The target was a glycosyltransferase 2-like domain-containing protein from an Acidobacteriota bacterium.

Target sequence: MPPITAILHTCNDAERLGRALESLRPCDEFLVVDHGSTDATLRVAREYGARIRTAEPNLSQRNYLVSVLHDWVLYLLPSESLTEGLEASLYEWKLYEAGDVAAIPACSAFVREETRDGWTEGRPSTRLIPKGWNNWNGDFPREASNTMMLQGDLLRFRLP

Starting minibinder sequence: ETYAEAVERRLDGLKRYVEMIQDADGEERAANEAFFNILLRHSERAFPDVDFEGEAREYARRRR

Here is the predicted structure of the unmutated complex.
Amino acid sequence: MPPITAILHTCNDAERLGRALESLRPCDEFLVVDHGSTDATLRVAREYGARIRTAEPNLSQRNYLVSVLHDWVLYLLPSESLTEGLEASLYEWKLYEAGDVAAIPACSAFVREETRDGWTEGRPSTRLIPKGWNNWNGDFPREASNTMMLQGDLLRFRLP
Amino acid sequence: ETYAEAVERRLDGLKRYVEMIQDADGEERAANEAFFNILLRHSERAFPDVDFEGEAREYARRRR
């Protein structure tokens, strides 16, 4: 059963971080990379038992990931949460045989963004990656082809 | 999550793979076929009384 580290990059996310972390029940470790928060963001992170790193300009994402405990990393924005279906899919993914997991380069999930009237159509986003992942767009994993699609959605809230 | 919801979520995933397979070619298609088979096997193991493969094949036939 491959354990999962969740990674979140934060900056003044005290009002939304708890909701994000509450949705990460399938994950076995939380890493928060904080970009200079001045509100209660770090207190919230500590309450959830997250490890905290201070973001450094120009530091590669691989540097943050070298110290995580687990070989698979789930990338989530503080404004996002897993739906119950996606939580279930992550628990199911953790039951895959080692041979199957070794054949999966990364996993993607559909992201739905909150609007005034509901939620957008899901757009794929690569989010479950091996810790050695080297394909980044700034702080965010670059979209990859040939990823396994997880069932269920990520929800990205407008506010908070 | 209920039994019925879990079965439906897995079926929806398999149907999505049918779509991605039919809409792709070459290496992308082959990858989607491999992922379909992984999801199928694990779904069959989890819910042995559900004919996931039959439902996916029926969907594929109707979508063509």
């Amino acid at each position: 059963m491959p354990p999962i580290t969740a990674i979140l990059h934060t900056c003044n996310d005290a009002e939304r971080l708890g909701r994000a972390l509450e949705s990460l029940r399938p994950c076995d470790e939380f890493l928060v990379v904080d970009h200079g928060s001045t509100d209660a963001t770090l207190r919230v992170a500590r309450e959830y038992g997250a490890r905290i790193r201070t973001a450094e300009p120009n530091l590669s994402q691989r540097n943050y990931l070298v110290s995580v405990l687990h070989d698979w990393v789930l990338y989530l924005l503080p404004s996002e949460s897993l739906t119950e279906g996606l939580e279930a899919s992550l628990y199911e993914w953790k039951l895959y045989e080692a041979g199957d997991v070794a054949a999966i380069p990364a996993c993607s999930a559909f992201v739905r963004e909150e609007t005034r009237d509901g939620w957008t159509e899901g757009r794929p986003s690569t989010r479950l990656i091996p810790k050695g992942w080297n394909n980044w767009n700034g702080d965010f994993p670059r979209e990859a082809s040939n990823t396994m699609m997880l069932q269920g959605d990520l929800l990205r809230f407008r506010l908070p | 999550e209920t039994y019925a919801e879990a079965v439906e979520r897995r079926l929806d995933g398999l149907k999505r793979y049918v779509e991605m397979i039919q809409d792709a070619d070459g290496e992308e298609r082959a990858a989607n076929e491999a992922f379909f088979n992984i999801l199928l096997r694990h779904s069959e193991r989890a819910f042995p009384d559900v004919d996931f493969e039959g439902e996916a094949r029926e969907y594929a036939r109707r979508r063509r």

All structures and binding changes described here were computational predictions, not experimental observations.

## Candidate 1: positions 16 and 35

With the binder's Arg16 swapped to Gln and Phe35 to Arg, the predicted bond with the target was weaker than in the baseline, the starting design. Phe35, on the second helix, had lain against the target's Ile104, Pro105, Asn146, Thr147 and Met148. Arginine made backbone hydrogen bonds there but lost Ile104 and Pro105, perhaps a poor trade on a partly nonpolar surface. Gln16, on the first helix, kept contact with the target's Phe110 and hydrogen-bonded to Gln151. Neither swap was kept.

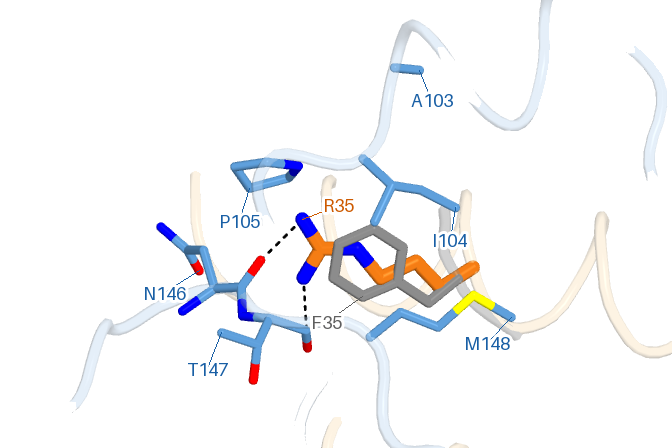
Phe35 to Arg near the target's Ile104, Pro105 and Met148, with the old side chain gray, the new one orange and target residues blue. In every panel, a dashed line is a polar contact in that particular model; the discussion ignores those that don't recur across predictions.

## Candidate 2: positions 1, 35 and 39

Swapping Glu1 to Asp, Phe35 to Gln and Leu39 to Ile seemed to hurt predicted binding badly, and the baseline stood. No reliable pose emerged, so the new contacts were unknown. Glu1 had made a backbone hydrogen bond to the target's Glu84, Phe35 had covered a broad patch, and Leu39 had only grazed the target's Tyr96 and Met148.

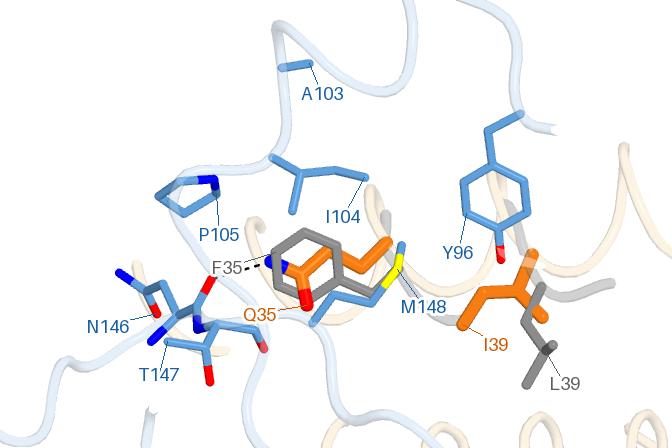
Phe35 to Gln and Leu39 to Ile, with the target's Tyr96, Ile104 and Met148.

## Candidate 3: positions 13, 28 and 42

With Gly13 to Lys, Glu28 to Arg and His42 to Asn, the modelled complex seemed more loosely bound, and the swaps were dropped. Asn42 still lay against the target's Tyr96 but lacked histidine's hydrogen bond to Asp100, possibly because it was shorter. Lys13 gained a salt bridge to the target's Glu92, while the binder's Arg9 lost its hydrogen bond to the target's Ser89. Position 28 remained peripheral.

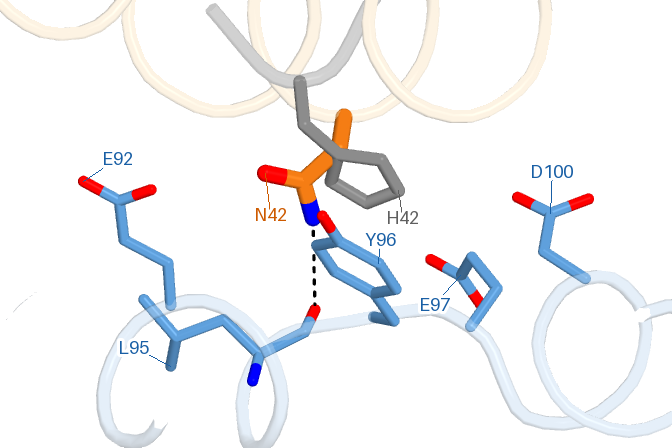
His42 to Asn, with the target's Tyr96 and Asp100.

## Candidate 4: positions 10 and 28

After Arg10 to Ala and Glu28 to Ile, predicted affinity decreased, leaving the baseline unchanged. Arg10 had packed against the target's Glu92 and paired with its negative charge, whereas alanine made no lasting contact. Ile28 reached the target's Ser145, and the binder's His42 gained a hydrogen bond to the target's Glu92, but these gains apparently did not cover the losses.

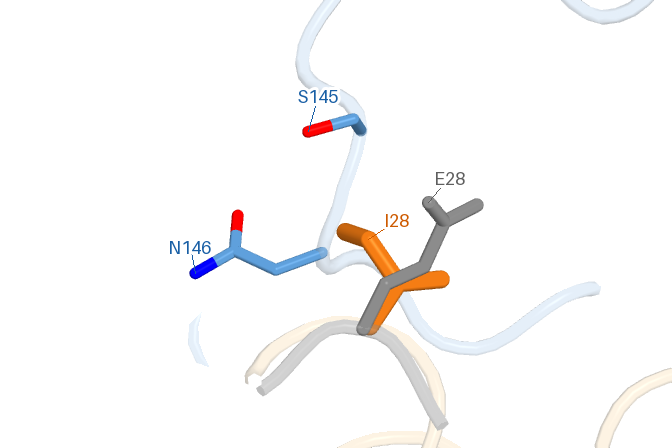
Glu28 to Ile, with the target's Ser145 and Asn146.

## Candidate 5: positions 9, 28 and 41

The candidate with Arg9 to His, Glu28 to Ala and Arg41 to Met was predicted to bind worse and was set aside. His9 preserved packing on the target's Gly85, Ala88 and Gln151 and hydrogen-bonded to the Gly85 backbone, but lost the links to Ser89 and Glu92. Neutral Met41 could not replace arginine's salt bridge to the target's Asp100, and the binder's Arg10 lost its bridge too. Weaker charge pairing was one plausible cause.

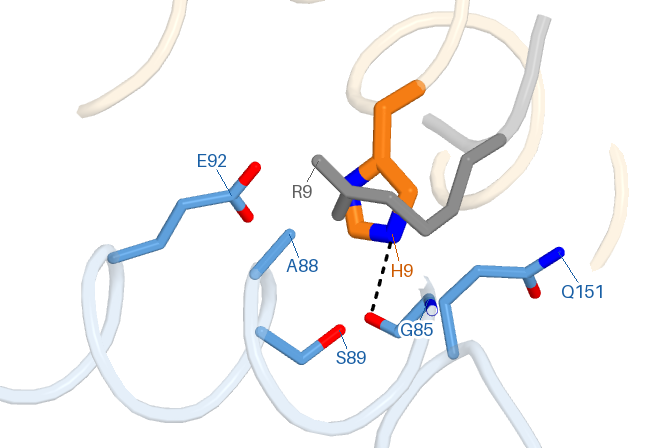
Arg9 to His, with the target's Gly85, Ser89 and Glu92.

## Candidate 6: positions 9 and 17

Against the baseline, Arg9 to Asn with Tyr17 to Ser lost heavily on predicted affinity and was discarded. The binder could not be placed with confidence. Tyr17 had hydrogen-bonded to the backbone of the target's Met149, and serine's hydroxyl may have sat too close to the helix to do likewise. Asparagine also shortened the reach of position 9.

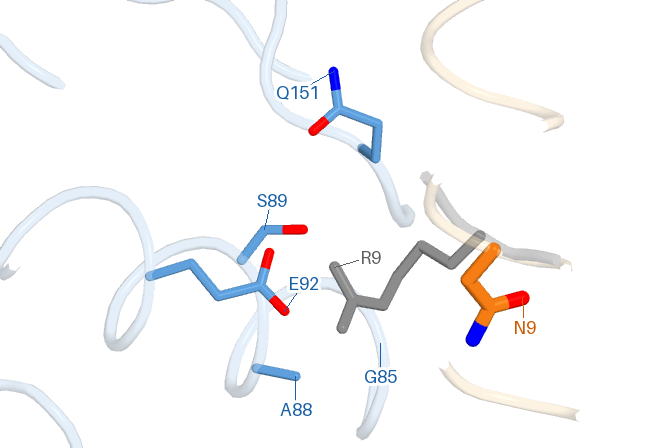
Arg9 to Asn, overlaid on the earlier pose, with the target's Ser89, Glu92 and Gln151.

## Candidate 7: positions 1, 16 and 35

With Glu1 to Lys, Arg16 to His and Phe35 to Glu, the computed bond with the target was far weaker, so the baseline held. The pose was too uncertain to yield contacts. Glutamate may have suited the target's nonpolar Ile104, Pro105 and Met148 poorly, since burying an unpaired charge is costly, but the other swaps could equally have contributed.

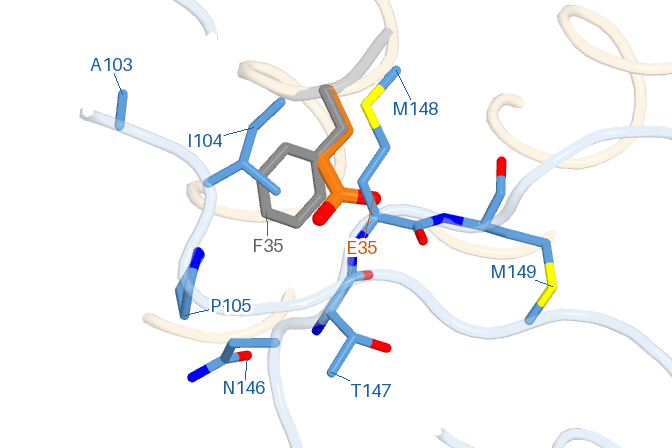
Phe35 to Glu, overlaid on the earlier pose, with the target's Ile104, Pro105 and Met148.

## Candidate 8: positions 9, 35 and 41

The combination of Arg9 to Gln, Phe35 to Val and Arg41 to Gln seemed to do great harm to predicted binding and was rejected. No dependable arrangement was found. The glutamines removed positive charges that had paired with the target's Glu92 and Asp100, so valine's own effect could not be separated out.

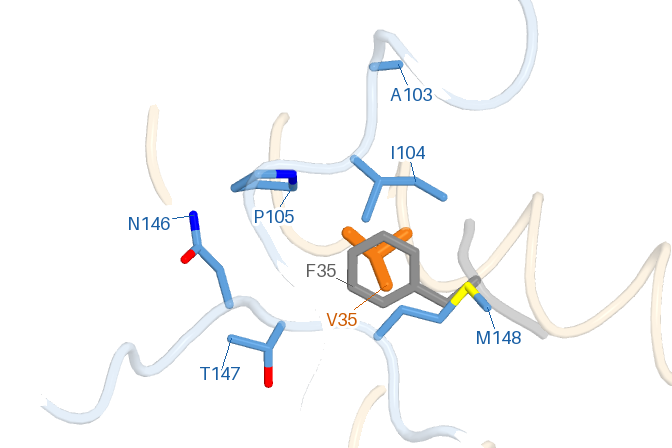
Phe35 to Val, with the target's Ile104, Pro105 and Met148.

## Candidate 9: positions 10, 17 and 28

With Arg10 to Ser, Tyr17 to Arg and Glu28 to Asp, the predicted complex seemed much more loosely bound, and nothing was carried forward. Its geometry remained unresolved. Serine could not form a salt bridge with the target's Glu92, and flexible, charged arginine may have been a poor substitute for tyrosine beside the target's Met149.

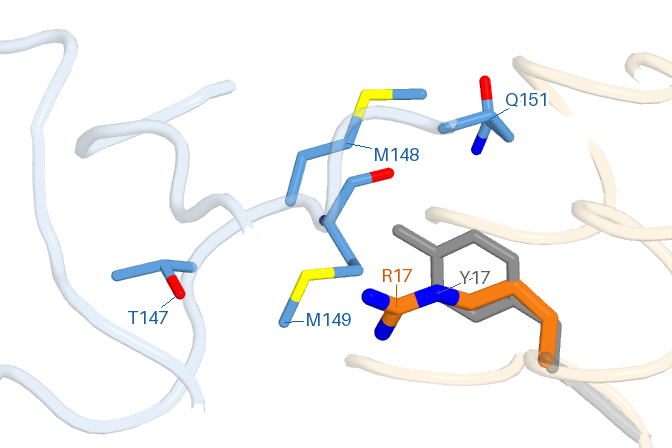
Tyr17 to Arg, overlaid on the earlier pose, with the target's Met148 and Met149.

## Candidate 10: positions 9, 17 and 45

After Arg9 to Lys, Tyr17 to Leu and Arg45 to His, expected affinity fell sharply, and the baseline stayed. The model offered no trustworthy placement. Lysine preserved the charge at position 9, but leucine had no hydroxyl for the backbone of the target's Met149. Arg45 had formed a salt bridge with the target's Glu97, which a mostly neutral histidine was unlikely to maintain.

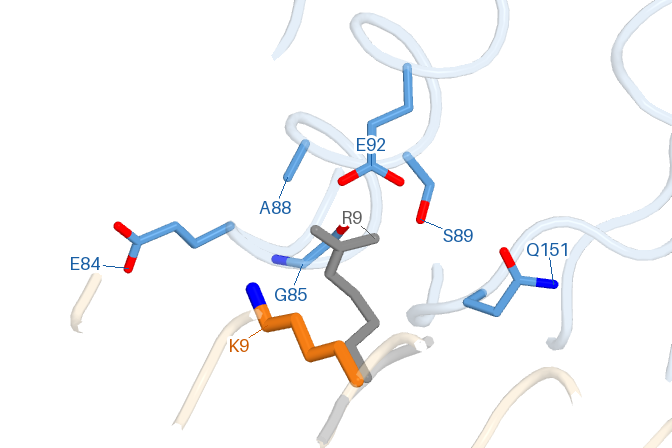
Arg9 to Lys, overlaid on the earlier pose, with the target's Ser89, Glu92 and Gln151.

## Candidate 11: positions 35 and 41

The candidate with Phe35 to Ala and Arg41 to Glu was judged far worse in predicted binding and was not kept. Its pose was uncertain. Alanine removed the ring at position 35, while glutamate put a negative charge where arginine had paired with the target's Asp100. Repulsion was a reasonable suspect, though it was not tested alone.

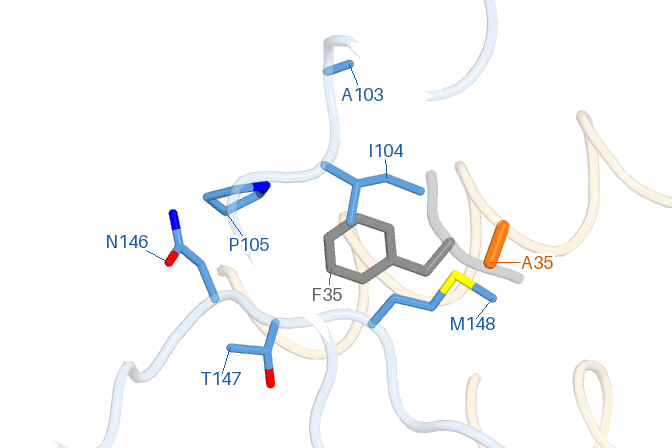
Phe35 to Ala, with the target's Ile104, Pro105 and Met148.

## Candidate 12: positions 9 and 34

Arg9 to Phe with Ala34 to Ile won on predicted affinity and became the new baseline. Phe9 gave up arginine's links to the target's Ser89 and Glu92 but packed on Gly85 and Gln151. The binder's backbone gained hydrogen bonds to the target's Gln151 at positions 9 and 13. Ile34 brushed the target's Ala103, where alanine had made no steady contact. A flat ring may have suited the surface left open by the target's glycine, but either swap could have supplied the gain.

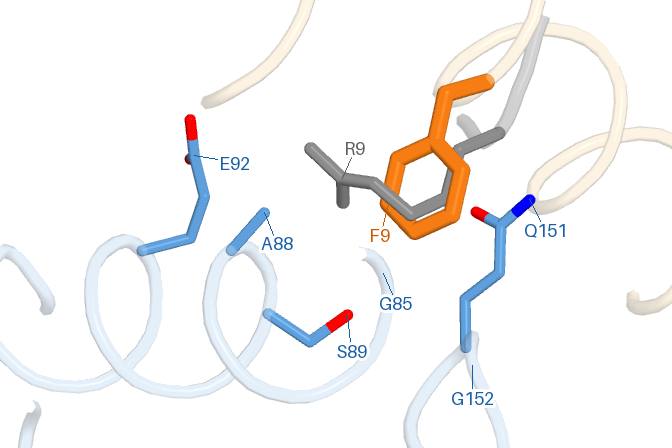
Arg9 to Phe, with the target's Gly85, Glu92 and Gln151.

## Candidate 13: positions 25 and 38

With Asp25 to Glu and Ile38 to Leu, the modelled bond with the target was much weaker, and both swaps were dropped. Leu38 kept the target's Asp100 and Ile104 but lost Tyr96, and the binder's Gly13 lost its hydrogen bond to the target's Gln151. Position 25, in a loop, made no steady contact either way. These modest changes did not readily explain so large a loss.

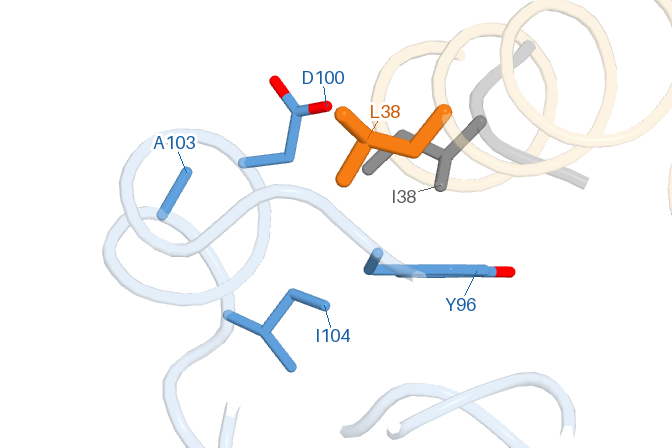
Ile38 to Leu, with the target's Tyr96, Asp100 and Ile104.

## Candidate 14: positions 20, 25 and 38

Combining Met20 to Leu, Asp25 to Glu and Ile38 to Leu seemed to hurt predicted binding severely, so the baseline remained. This time no credible pose was obtained. Met20 had rested against the target's Met149, and branched leucine may have fitted less easily, but the other swaps had already fared badly without it.

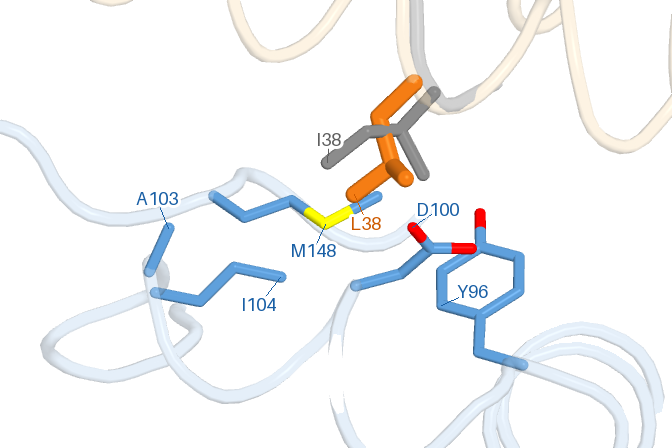
Ile38 to Leu, with the target's Tyr96, Ile104 and Met148.

## Candidate 15: positions 3, 9 and 45

With Tyr3 to Arg, Phe9 to Arg and Arg45 to Lys, the modelled complex seemed about as tightly bound, and the baseline was retained. Arg9 recovered its hydrogen bond to the target's Ser89 and its salt bridge to Glu92. Lys45 lost the bridge to the target's Glu97, and position 3 stayed out of steady contact. The tie suggested that either arginine or phenylalanine could serve at position 9.

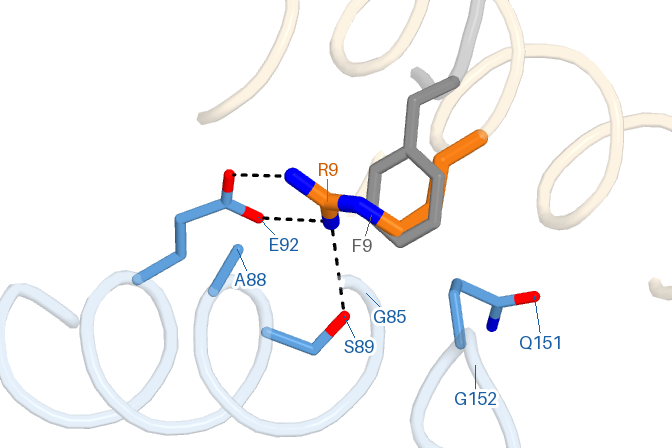
Phe9 to Arg, with the target's Ser89, Glu92 and Gln151.

## Candidate 16: positions 13, 41 and 42

After Gly13 to Arg, Arg41 to Ile and His42 to Tyr, predicted affinity decreased steeply, and the swaps were abandoned. The binder's position could not be established. Arg41 and His42 had both made polar contacts with the target's Asp100, and the swaps may have disrupted these. Arginine also added bulk where Gly13 had approached the target's Gln151.

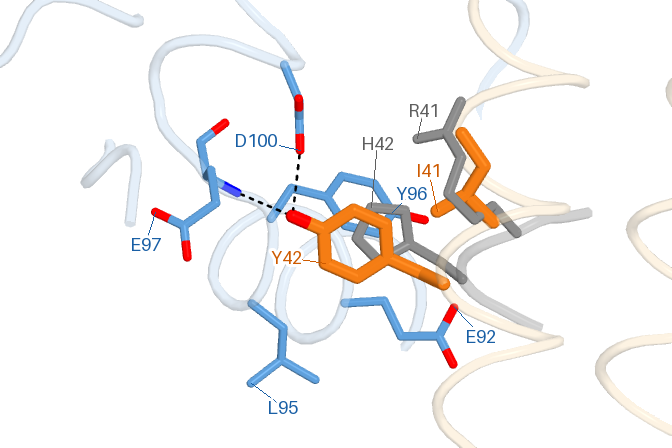
His42 to Tyr and Arg41 to Ile, with the target's Tyr96 and Asp100.

## Candidate 17: positions 35, 38 and 45

The candidate with Phe35 to Gly, Ile38 to Leu and Arg45 to Lys was predicted to bind better and became the baseline. Gly35 only grazed the target's Met148, Leu38 packed on Tyr96 and Asp100 but not Ile104, and Lys45 lacked the bridge to Glu97. However, the pose shifted. The binder's Phe9, Tyr17 and Glu28 gained packing on the target's Ala88, Met148 and Ser145, respectively, while the binder's Gly13 lost its hydrogen bond. Removing the ring may have let the helices settle differently, though no swap could be credited alone.

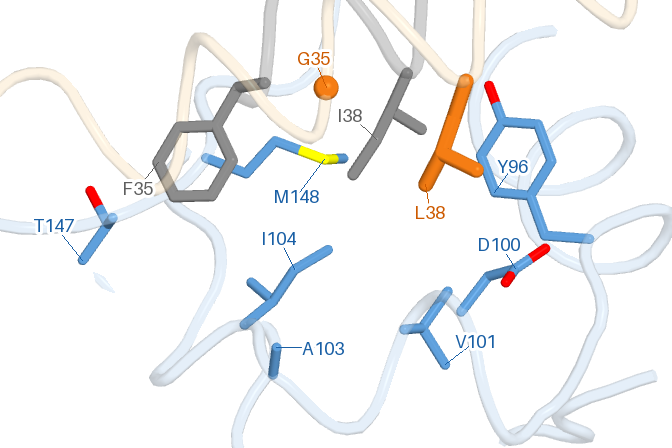
Ile38 to Leu and Phe35 to Gly, with the target's Tyr96, Asp100, Ile104 and Met148.

## Candidate 18: positions 16 and 31

Against the baseline, Arg16 to Trp with Ala31 to Leu lost by a wide margin on predicted affinity and was not adopted. Arg16 had only skimmed the target's Phe110, whereas Trp16 packed on Met149, Leu150 and Gln151. Leu31 added the target's Pro105 but lacked alanine's backbone hydrogen bond to Asn146. The binder's Phe9 lost the target's Gln151, and its Tyr17 lost the target's Met148. The added bulk may have displaced better-fitting contacts.

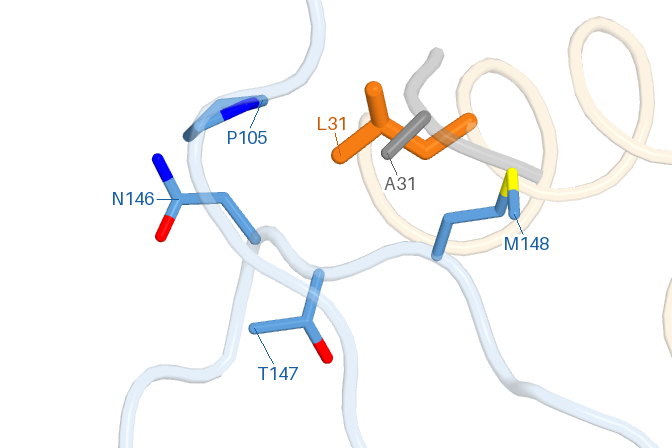
Ala31 to Leu, with the target's Pro105, Asn146 and Met148.

## The resulting design

Candidate 17 was the overall best, carrying Arg9 to Phe, Ala34 to Ile, Phe35 to Gly, Ile38 to Leu and Arg45 to Lys. It was predicted to bind far better than the starting design, with a confidently modelled interface.

Final sequence: ETYAEAVEFRLDGLKRYVEMIQDADGEERAANEIGFNLLLRHSEKAFPDVDFEGEAREYARRRR

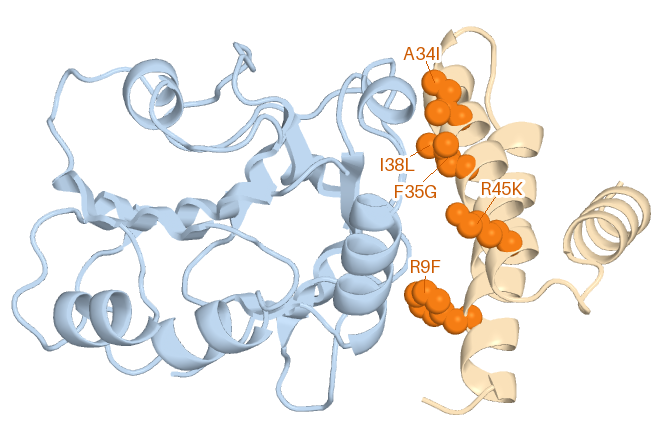
The whole final complex, with the target pale blue, the binder pale orange and side chains that differ from the start as orange spheres.

## What the predictions favored

On the binder's first helix, the predictions favored phenylalanine or arginine at position 9, against the target's Gly85, Ala88 and Gln151. They also favored retaining Arg10 for the target's Glu92, and Tyr17 and Met20 for its Met148 and Met149 region.

On the second helix, small Ala31 fitted the target's Asn146 to Met148 loop, and Asn32 hydrogen-bonded to the backbone of the target's Met149. Nonpolar Ile34, Leu38 and Leu39 covered the target's Ala103, Ile104, Tyr96, Asp100 and Glu92. The binder's Arg41 supplied a positive charge for the target's Asp100, and its His42 a ring against the target's Tyr96. Position 35 worked as phenylalanine in the original pose or glycine in the shifted one, and Leu38 succeeded only alongside that glycine. The salt bridge from position 45 appeared dispensable.

The predictions disfavored candidates that replaced Arg10, Tyr17, Arg41 or His42, put polar or charged side chains at position 35, or enlarged positions 16 and 31 together. Because swaps always came in groups, these preferences remained inferences about combinations.